Nanobody design against a bacterial alpha/beta hydrolase

The site on this alpha/beta hydrolase family protein is largely hydrophobic, with aromatic rings and aliphatic side chains interspersed with a few charged groups. A binder has to cover that oily surface with a matching shape while accommodating the charges.

Target sequence: MWLAGFSFGSYISIAHARQLDAAALISVAPPVGRWPFDALALPGCPWLVVQGENDEVVDPQAVFDFVERLESKPVLIRMPDTGHFFHRRLMDLRGAVRHAIRGWLPPPREVT

Starting nanobody (VHH): QVQLQESGGGLVQAGGSLRLSCAASGRTISDYVVGWFRQAPGKEREFVATISSSGRSTYYTDSVKGRFTISRDNAKNTVYLQMNSLKPDDTAVYYCAAIRLGLDEDGDLDVDGYWGQGTQVTVSS

Computed backbone of the complex, before any changes:
């Protein structure tokens, strides 16, 4: 199972990724400077973080510093000219994520 | 294809109150993070407030904390901005925005984003 979280939802997905045995984790615009991310148990899976450099809600530098402090670092994508709601950048976001995860294990298919 | 329509703007004296609505049509926005932005003449658009899809987490820019409250009513497919103790500096066109992010069955990012057309708020001294 792959997990993805955006903004405040990214804190919840990071916090539970190990307990849910996530195969991969994608975190977009995590609110690092506002919530206690340093206290989280780190994911044991491939992990991508995407952060816009002009984010109005989440301090981009706090995200970059957090990633830099990690012993086992996620892949970090910094998106220039990009705010919290990805105005006119949604296709760029989709493309950057797709490119970054190309070598990762296939996600488990959901049984319907 | 979500369409967002803001309403509730108008002219109000300083110290007054207004409630803005952001009504969505075409699709439910219960899975969307929604935000309010504003743009005064000659200035860059600035962030005002945002609310999580569940409604349990909110965030406000410093200049509006304690005066503005964002809320949502998913049954009405609408997000609100209650604006109290209005100041002339709050004069702007207010826009709502909605974004949803998830994964499809193949693990690709499934993301939508929409903006409204805006509603004018004018606060006189």
């Amino acid at each position: 199972m792959w997990l993805a979280g955006f903004s405040f939802g990214s804190y919840i997905s990071i916090a539970h990724a190990r307990q849910l045995d996530a195969a991969a984790l994608i975190s977009v615009a995590p609110p690092v400077g506002r919530w206690p991310f340093d206290a989280l148990a780190l994911p044991g899976c491939p992990w991508l973080v995407v952060q816009g450099e002009n984010d109005e809600v989440v301090d981009p530098q706090a995200v970059f510093d957090f990633v830099e402090r990690l012993e086992s670092k996620p892949v970090l994508i910094r998106m220039p000219d990009t705010g919290h709601f990805f105005h006119r950048r949604l296709m760029d976001l989709r493309g950057a994520v797709r490119h970054a995860i190309r070598g990762w294990l296939p996600p488990p298919r959901e049984v319907t | 294809q979500v369409q967002l329509q803001e309403s509730g703007g108008g002219l109000v004296q300083a110290g007054g109150s207004l409630r803005l609505s952001c009504a969505a049509s075409g699709r439910t926005i219960s899975d969307y993070v929604v935000g309010w932005f504003r743009q005064a003449p000659g200035k860059e658009r600035e962030f005002v407030a945002t609310i999580s899809s569940s409604g349990r987490s909110t965030y406000y820019t410093d200049s509006v904390k304690g005066r503005f409250t964002i809320s949502r009513d998913n049954a009405k497919n609408t997000v609100y901005l209650q604006m109290n103790s209005l100041k002339p500096d709050d004069t702007a066109v207010y826009y709502c925005a909605a974004i949803r992010l998830g994964l499809d069955e193949d693990g690709d990012l499934d993301v939508d984003g929409y903006w409204g057309q805006g509603t004018q708020v004018t606060v006189s001294s």

Residues are numbered sequentially along each chain, without an antibody numbering scheme. All structures here are computed, and every verdict on binding is a prediction drawn from them, not a measurement.

At the start, the binder's CDR3 runs along the target's strands and helices, while CDR1, CDR2 and several framework residues meet its loops. Each design makes a swap in the parent, meaning the best sequence so far, and is compared with it.

Design 1. The Gly113Val variant is predicted to perform far worse than the parent. Gly113, in CDR3, only grazes target Leu90, whereas valine packs against it. Binder Leu101 and Val111 also gain contacts, but Val33 loses target Phe85. A branched side chain may crowd this spot or restrict a backbone that needs glycine's freedom.

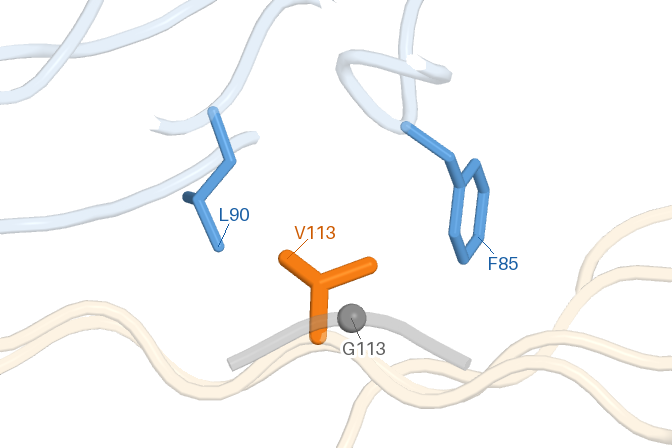
Gly113Val near target Phe85 and Leu90, with the old side chain gray, the new one orange and target residues blue, as in all close-ups. In every panel, a dashed line is a polar contact in that particular model; the description keeps to bonds found in a majority of the models.

Design 2. Introducing Asp108Pro loosens the modelled grip on the target. The CDR3 aspartate forms a salt bridge with target Arg98; proline instead lies against target Val28, and the binder adopts a different pose. The swap removes a charge and stiffens the backbone at once, so either could be responsible.

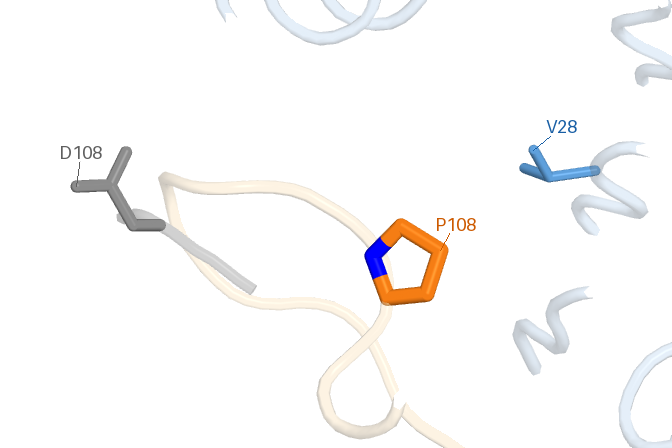
Asp108Pro near target Val28, with the old binder laid onto the new pose.

Design 3. Val34Ala brings no real change in predicted affinity. Both side chains at this CDR1 position barely reach target Phe85. The salt bridge from binder Asp108 to target Arg98 disappears without evident cost, which suggests that its loss alone does not explain design 2.

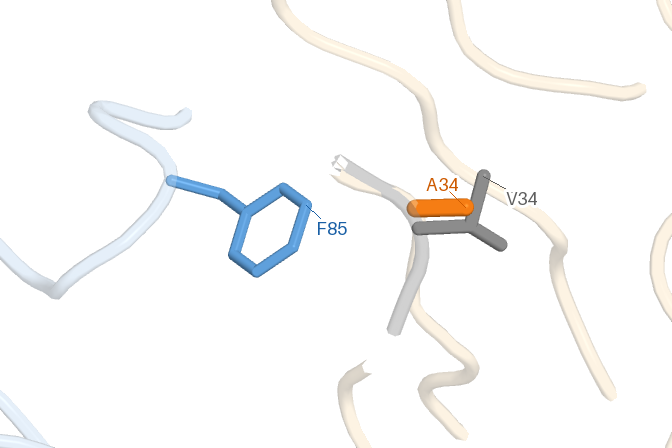
Val34Ala near target Phe85.

Design 4. With Gly113Tyr, the binder is expected to bind far less readily. Where glycine skims target Leu90, the ring packs on both Leu90 and Phe85, and binder Ser52 gains target Phe8. The added contacts do not explain the drop; as with valine, the position seems intolerant of bulk.

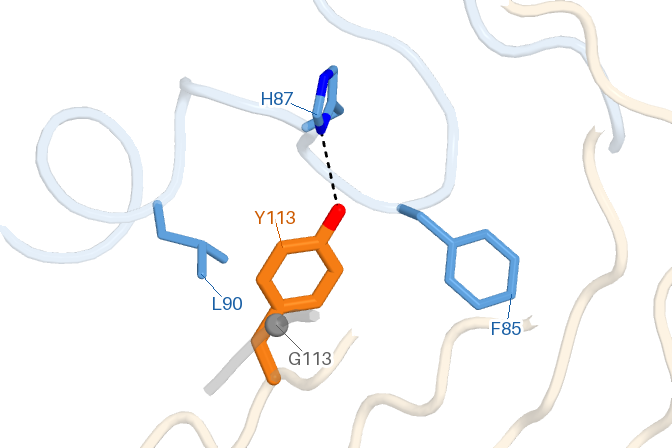
Gly113Tyr with target Phe85, His87 and Leu90.

Design 5. From what the model says, Thr50Val likely has no effect on binding. In CDR2, valine keeps threonine's contacts with target Val57 and Phe85 and adds Phe8, which binder Ser52 now also meets. The two side chains are nearly the same shape, so the hydroxyl appears dispensable.

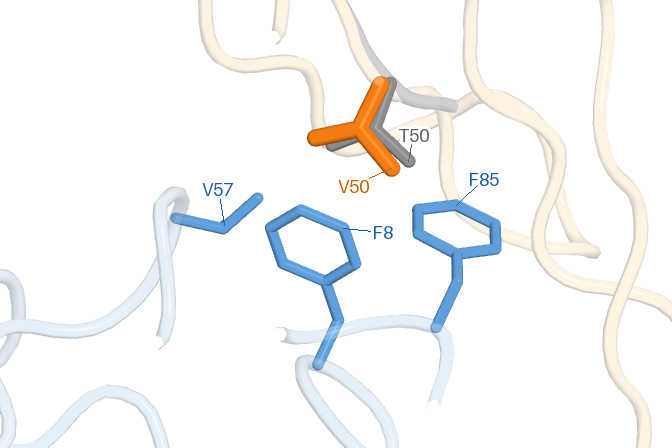
Thr50Val with target Phe8, Val57 and Phe85.

Design 6. Once Gly35Ser is made, the binder is predicted to grip far more loosely than the parent. This CDR1 glycine sits at the edge of contact with target Phe85. The serine variant yields no reliable pose, so its contacts cannot be read; there may be no room for even a small side chain.

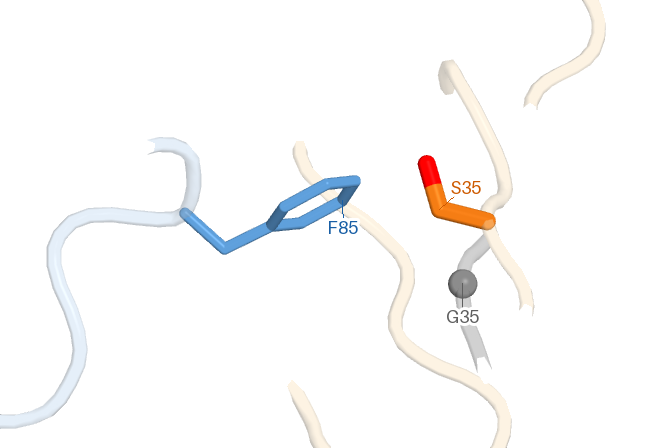
Gly35Ser and target Phe85.

Design 7. Against the target, Ser52Ile performs worse than the parent in the prediction. Isoleucine turns a glancing CDR2 contact with target Phe8 into real packing, but binder Ser57 loses its own contact with that ring. The larger side chain plausibly displaces its neighbour.

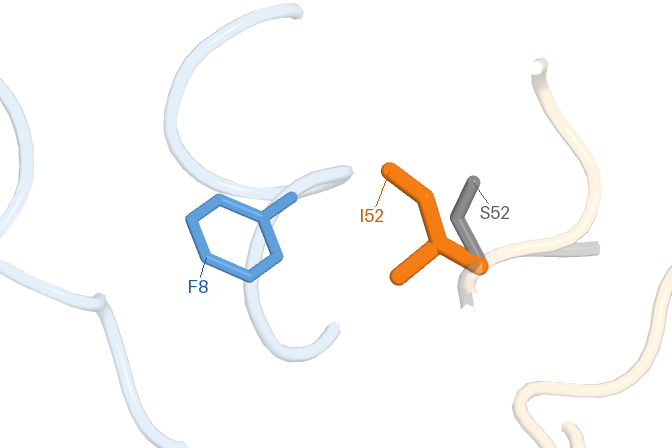
Ser52Ile beside target Phe8.

Design 8. Grafting Ile99Leu onto the parent improves its predicted grip, and this design becomes the parent. Both isomers at this CDR3 position pack on target Phe6, Phe85 and Phe86. Elsewhere, binder Val33 and Ser52 gain target Phe8, and Ser57 gains target Trp35. Moving the branch away from the backbone may let the side chain settle among the rings and draw CDR1 and CDR2 closer.

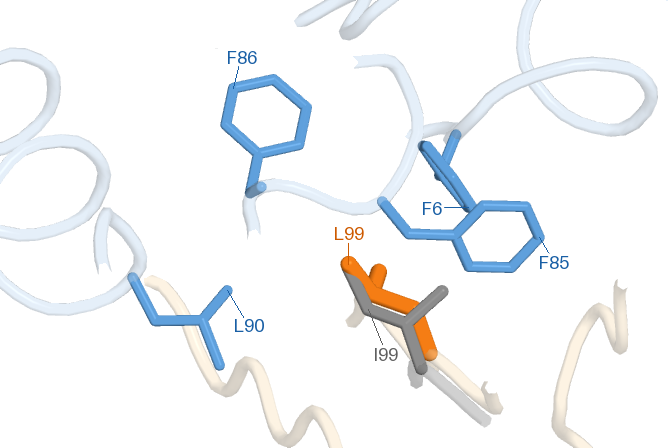
Ile99Leu among target Phe6, Phe85, Phe86 and Leu90.

Design 9. Leu103Ile leaves the computed affinity about where it is. Either isomer in CDR3 covers target Trp2, Leu3 and Ala4, while binder Leu99 trades target Phe86 for Leu90. This patch seems less particular about branching than the one around binder position 99.

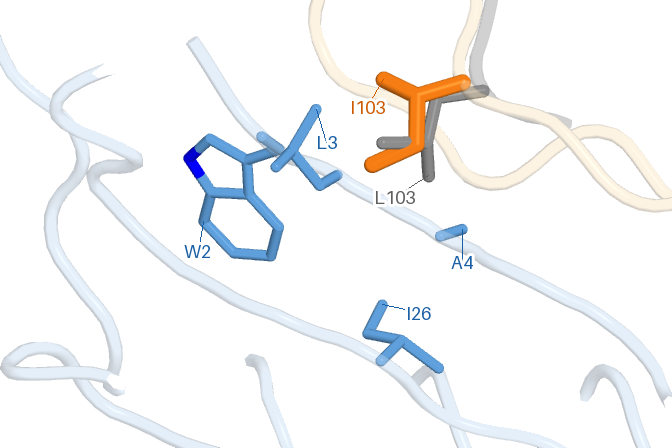
Leu103Ile with target Trp2, Leu3, Ala4 and Ile26.

Design 10. Carrying Leu99Phe, the binder is predicted to bind less readily. The ring keeps target Phe6, Phe85 and Phe86 and reaches Leu90 too, but binder Val33 loses target Phe8 and framework Phe37 loses target Glu56. Phenylalanine probably overfills a space that leucine fits, propping other parts of the binder away.

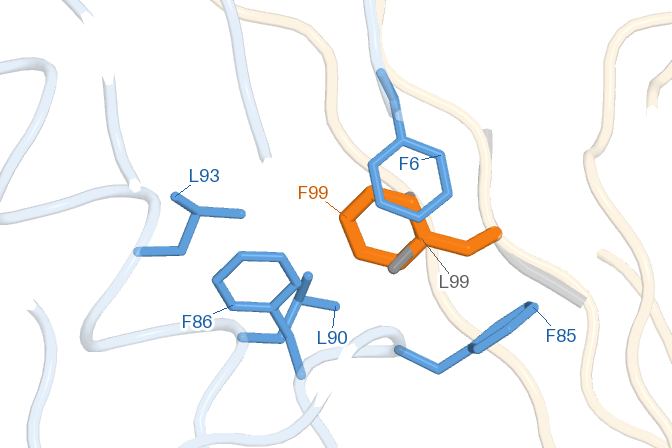
Leu99Phe among target Phe6, Phe85, Phe86, Leu90 and Leu93.

Design 11. According to the model, Gly113Met likely diminishes binding by a wide margin. Methionine packs on target Phe85 and Leu90, well beyond glycine's light touch. Binder Val33 loses target Phe8, Phe37 loses target Glu56, and hydrogen bonding to target Arg34 passes from binder Tyr59 to a backbone bond with Thr58. Branched, aromatic and flexible replacements all fare badly, pointing to a need for glycine itself.

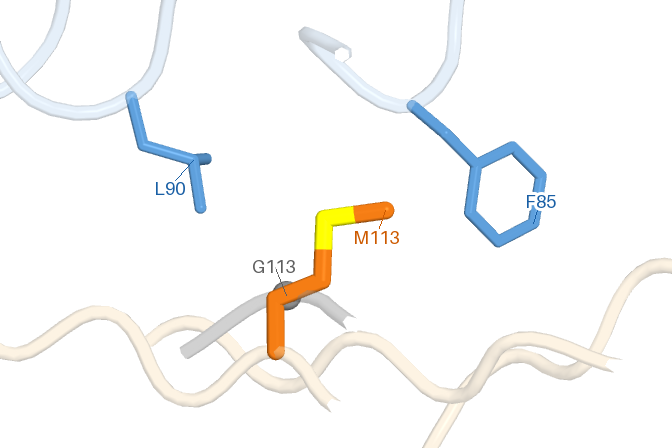
Gly113Met with target Phe85 and Leu90.

Design 12. After Leu101Ser, the expected grip is far looser than the parent's. The CDR3 leucine lies across target Ala4, Gly5, Phe6 and Val28, which serine scarcely reaches. A short polar side chain presumably leaves this hydrophobic strand surface uncovered, and a new contact between binder Val111 and target Leu93 does not compensate.

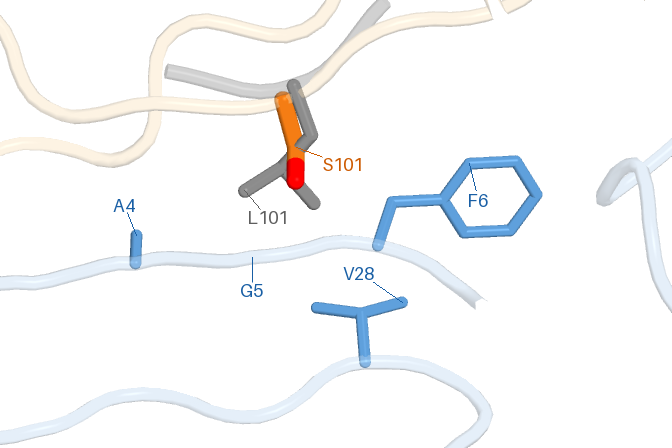
Leu101Ser over target Ala4, Gly5, Phe6 and Val28.

Design 13. The Val33Asp variant is predicted to outperform the parent, and replaces it, with Leu99 retained. In CDR1, valine packs on target Phe6, Phe8 and Phe85; aspartate keeps only Phe6. Binder Thr50 shifts from target Phe8 to Phe85 and Arg56 picks up Phe8, while Ser57 loses target Trp35 and Tyr59 loses its hydrogen bond to target Arg34. No salt bridge appears for the new carboxylate, and these contacts do not readily explain the gain.

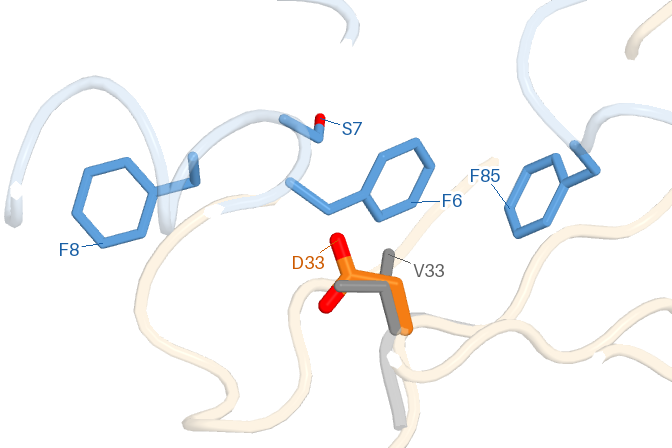
Val33Asp with target Phe6, Ser7, Phe8 and Phe85.

Design 14. Adding Tyr59His leaves the modelled grip essentially unchanged. Both CDR2 rings pack on target Arg34 and Val57, and histidine also hydrogen-bonds to Arg34. Such a bond may gain little if it merely replaces one to water.

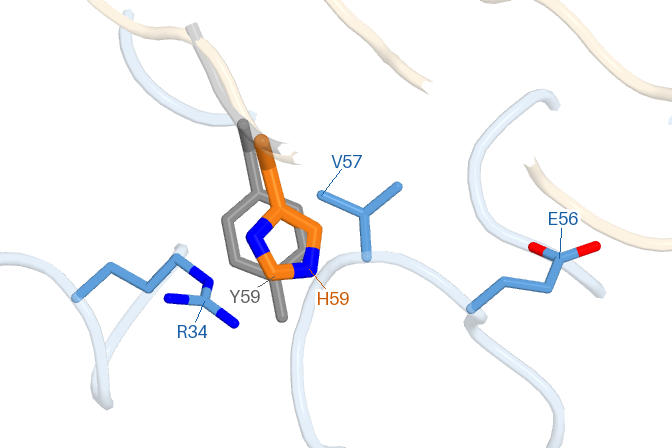
Tyr59His with target Arg34, Glu56 and Val57.

Design 15. Ser54Asn shows neither gain nor loss in predicted affinity. Serine and asparagine both just brush target Phe8, consistent with a peripheral CDR2 position where either small polar residue serves.

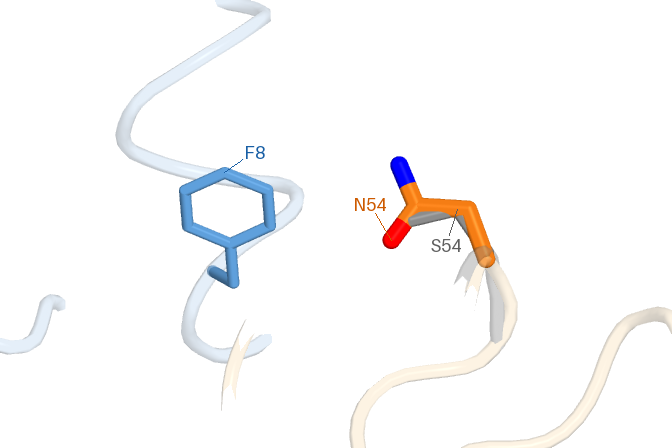
Ser54Asn near target Phe8.

Design 16. With Leu103Ile, now in the parent carrying Asp33, the binder is expected to bind as before. Isoleucine keeps target Trp2, Leu3 and Ala4 and adds Ile26. As in design 9, the isomers appear interchangeable, and leucine stays.

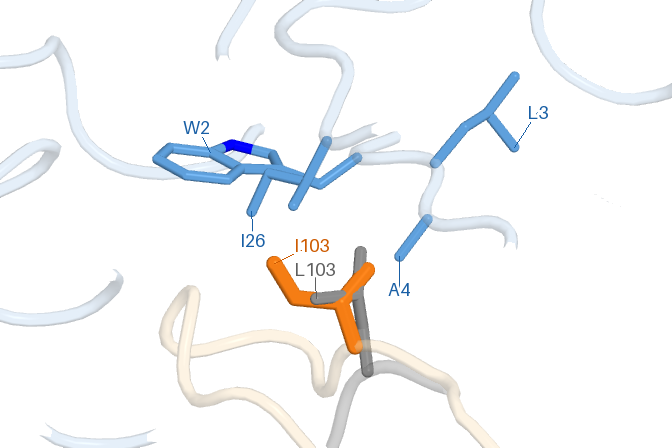
Leu103Ile with target Trp2, Leu3, Ala4 and Ile26.

The best design overall is design 13, which carries Val33Asp+Ile99Leu. It is predicted to bind far better than the starting nanobody, and its interface is modelled with confidence.

Final sequence: QVQLQESGGGLVQAGGSLRLSCAASGRTISDYDVGWFRQAPGKEREFVATISSSGRSTYYTDSVKGRFTISRDNAKNTVYLQMNSLKPDDTAVYYCAALRLGLDEDGDLDVDGYWGQGTQVTVSS

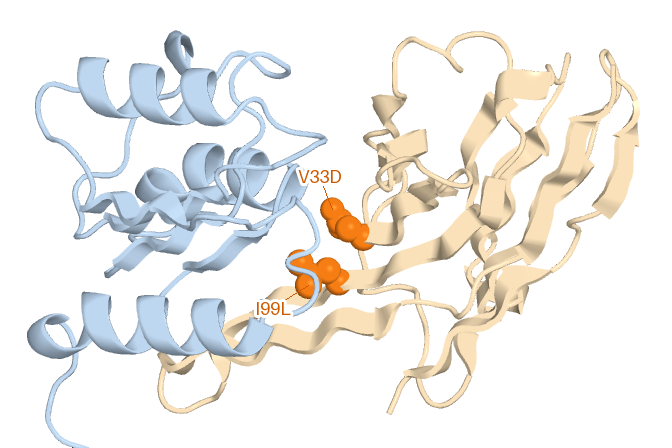
The whole final complex, with the target pale blue, the binder pale orange and side chains that differ from the start as orange spheres.

For this target, the predictions favor a CDR3 that lays medium-sized aliphatic side chains along the hydrophobic surface. At binder position 99, against target Phe6, Phe85 and Leu90, leucine is preferred to isoleucine or phenylalanine. Position 101 favors leucine over serine to cover the strands around target Phe6 and Val28, and position 103 accepts leucine or isoleucine. In CDR1, aspartate is favored over valine at position 33, for reasons that remain unclear.

Other contacts in the final model are untested by swaps. Binder Leu109 and Val111 lie along the target helix spanning Leu90 to Val97, with a backbone hydrogen bond between Val111 and target Arg94. Framework Phe37, Phe47 and Trp115 meet target Phe85, Val57 and His87, respectively. The modest swaps tried at binder positions 34, 50, 54 and 59 make little predicted difference.

The predictions argue against replacing binder Gly35 or Gly113, both close to target Phe85, and against isoleucine at 52 or proline at 108. Extra hydrophobic contact is no guarantee of improvement here: the models favor side chains that fit their space and leave neighbouring contacts in place.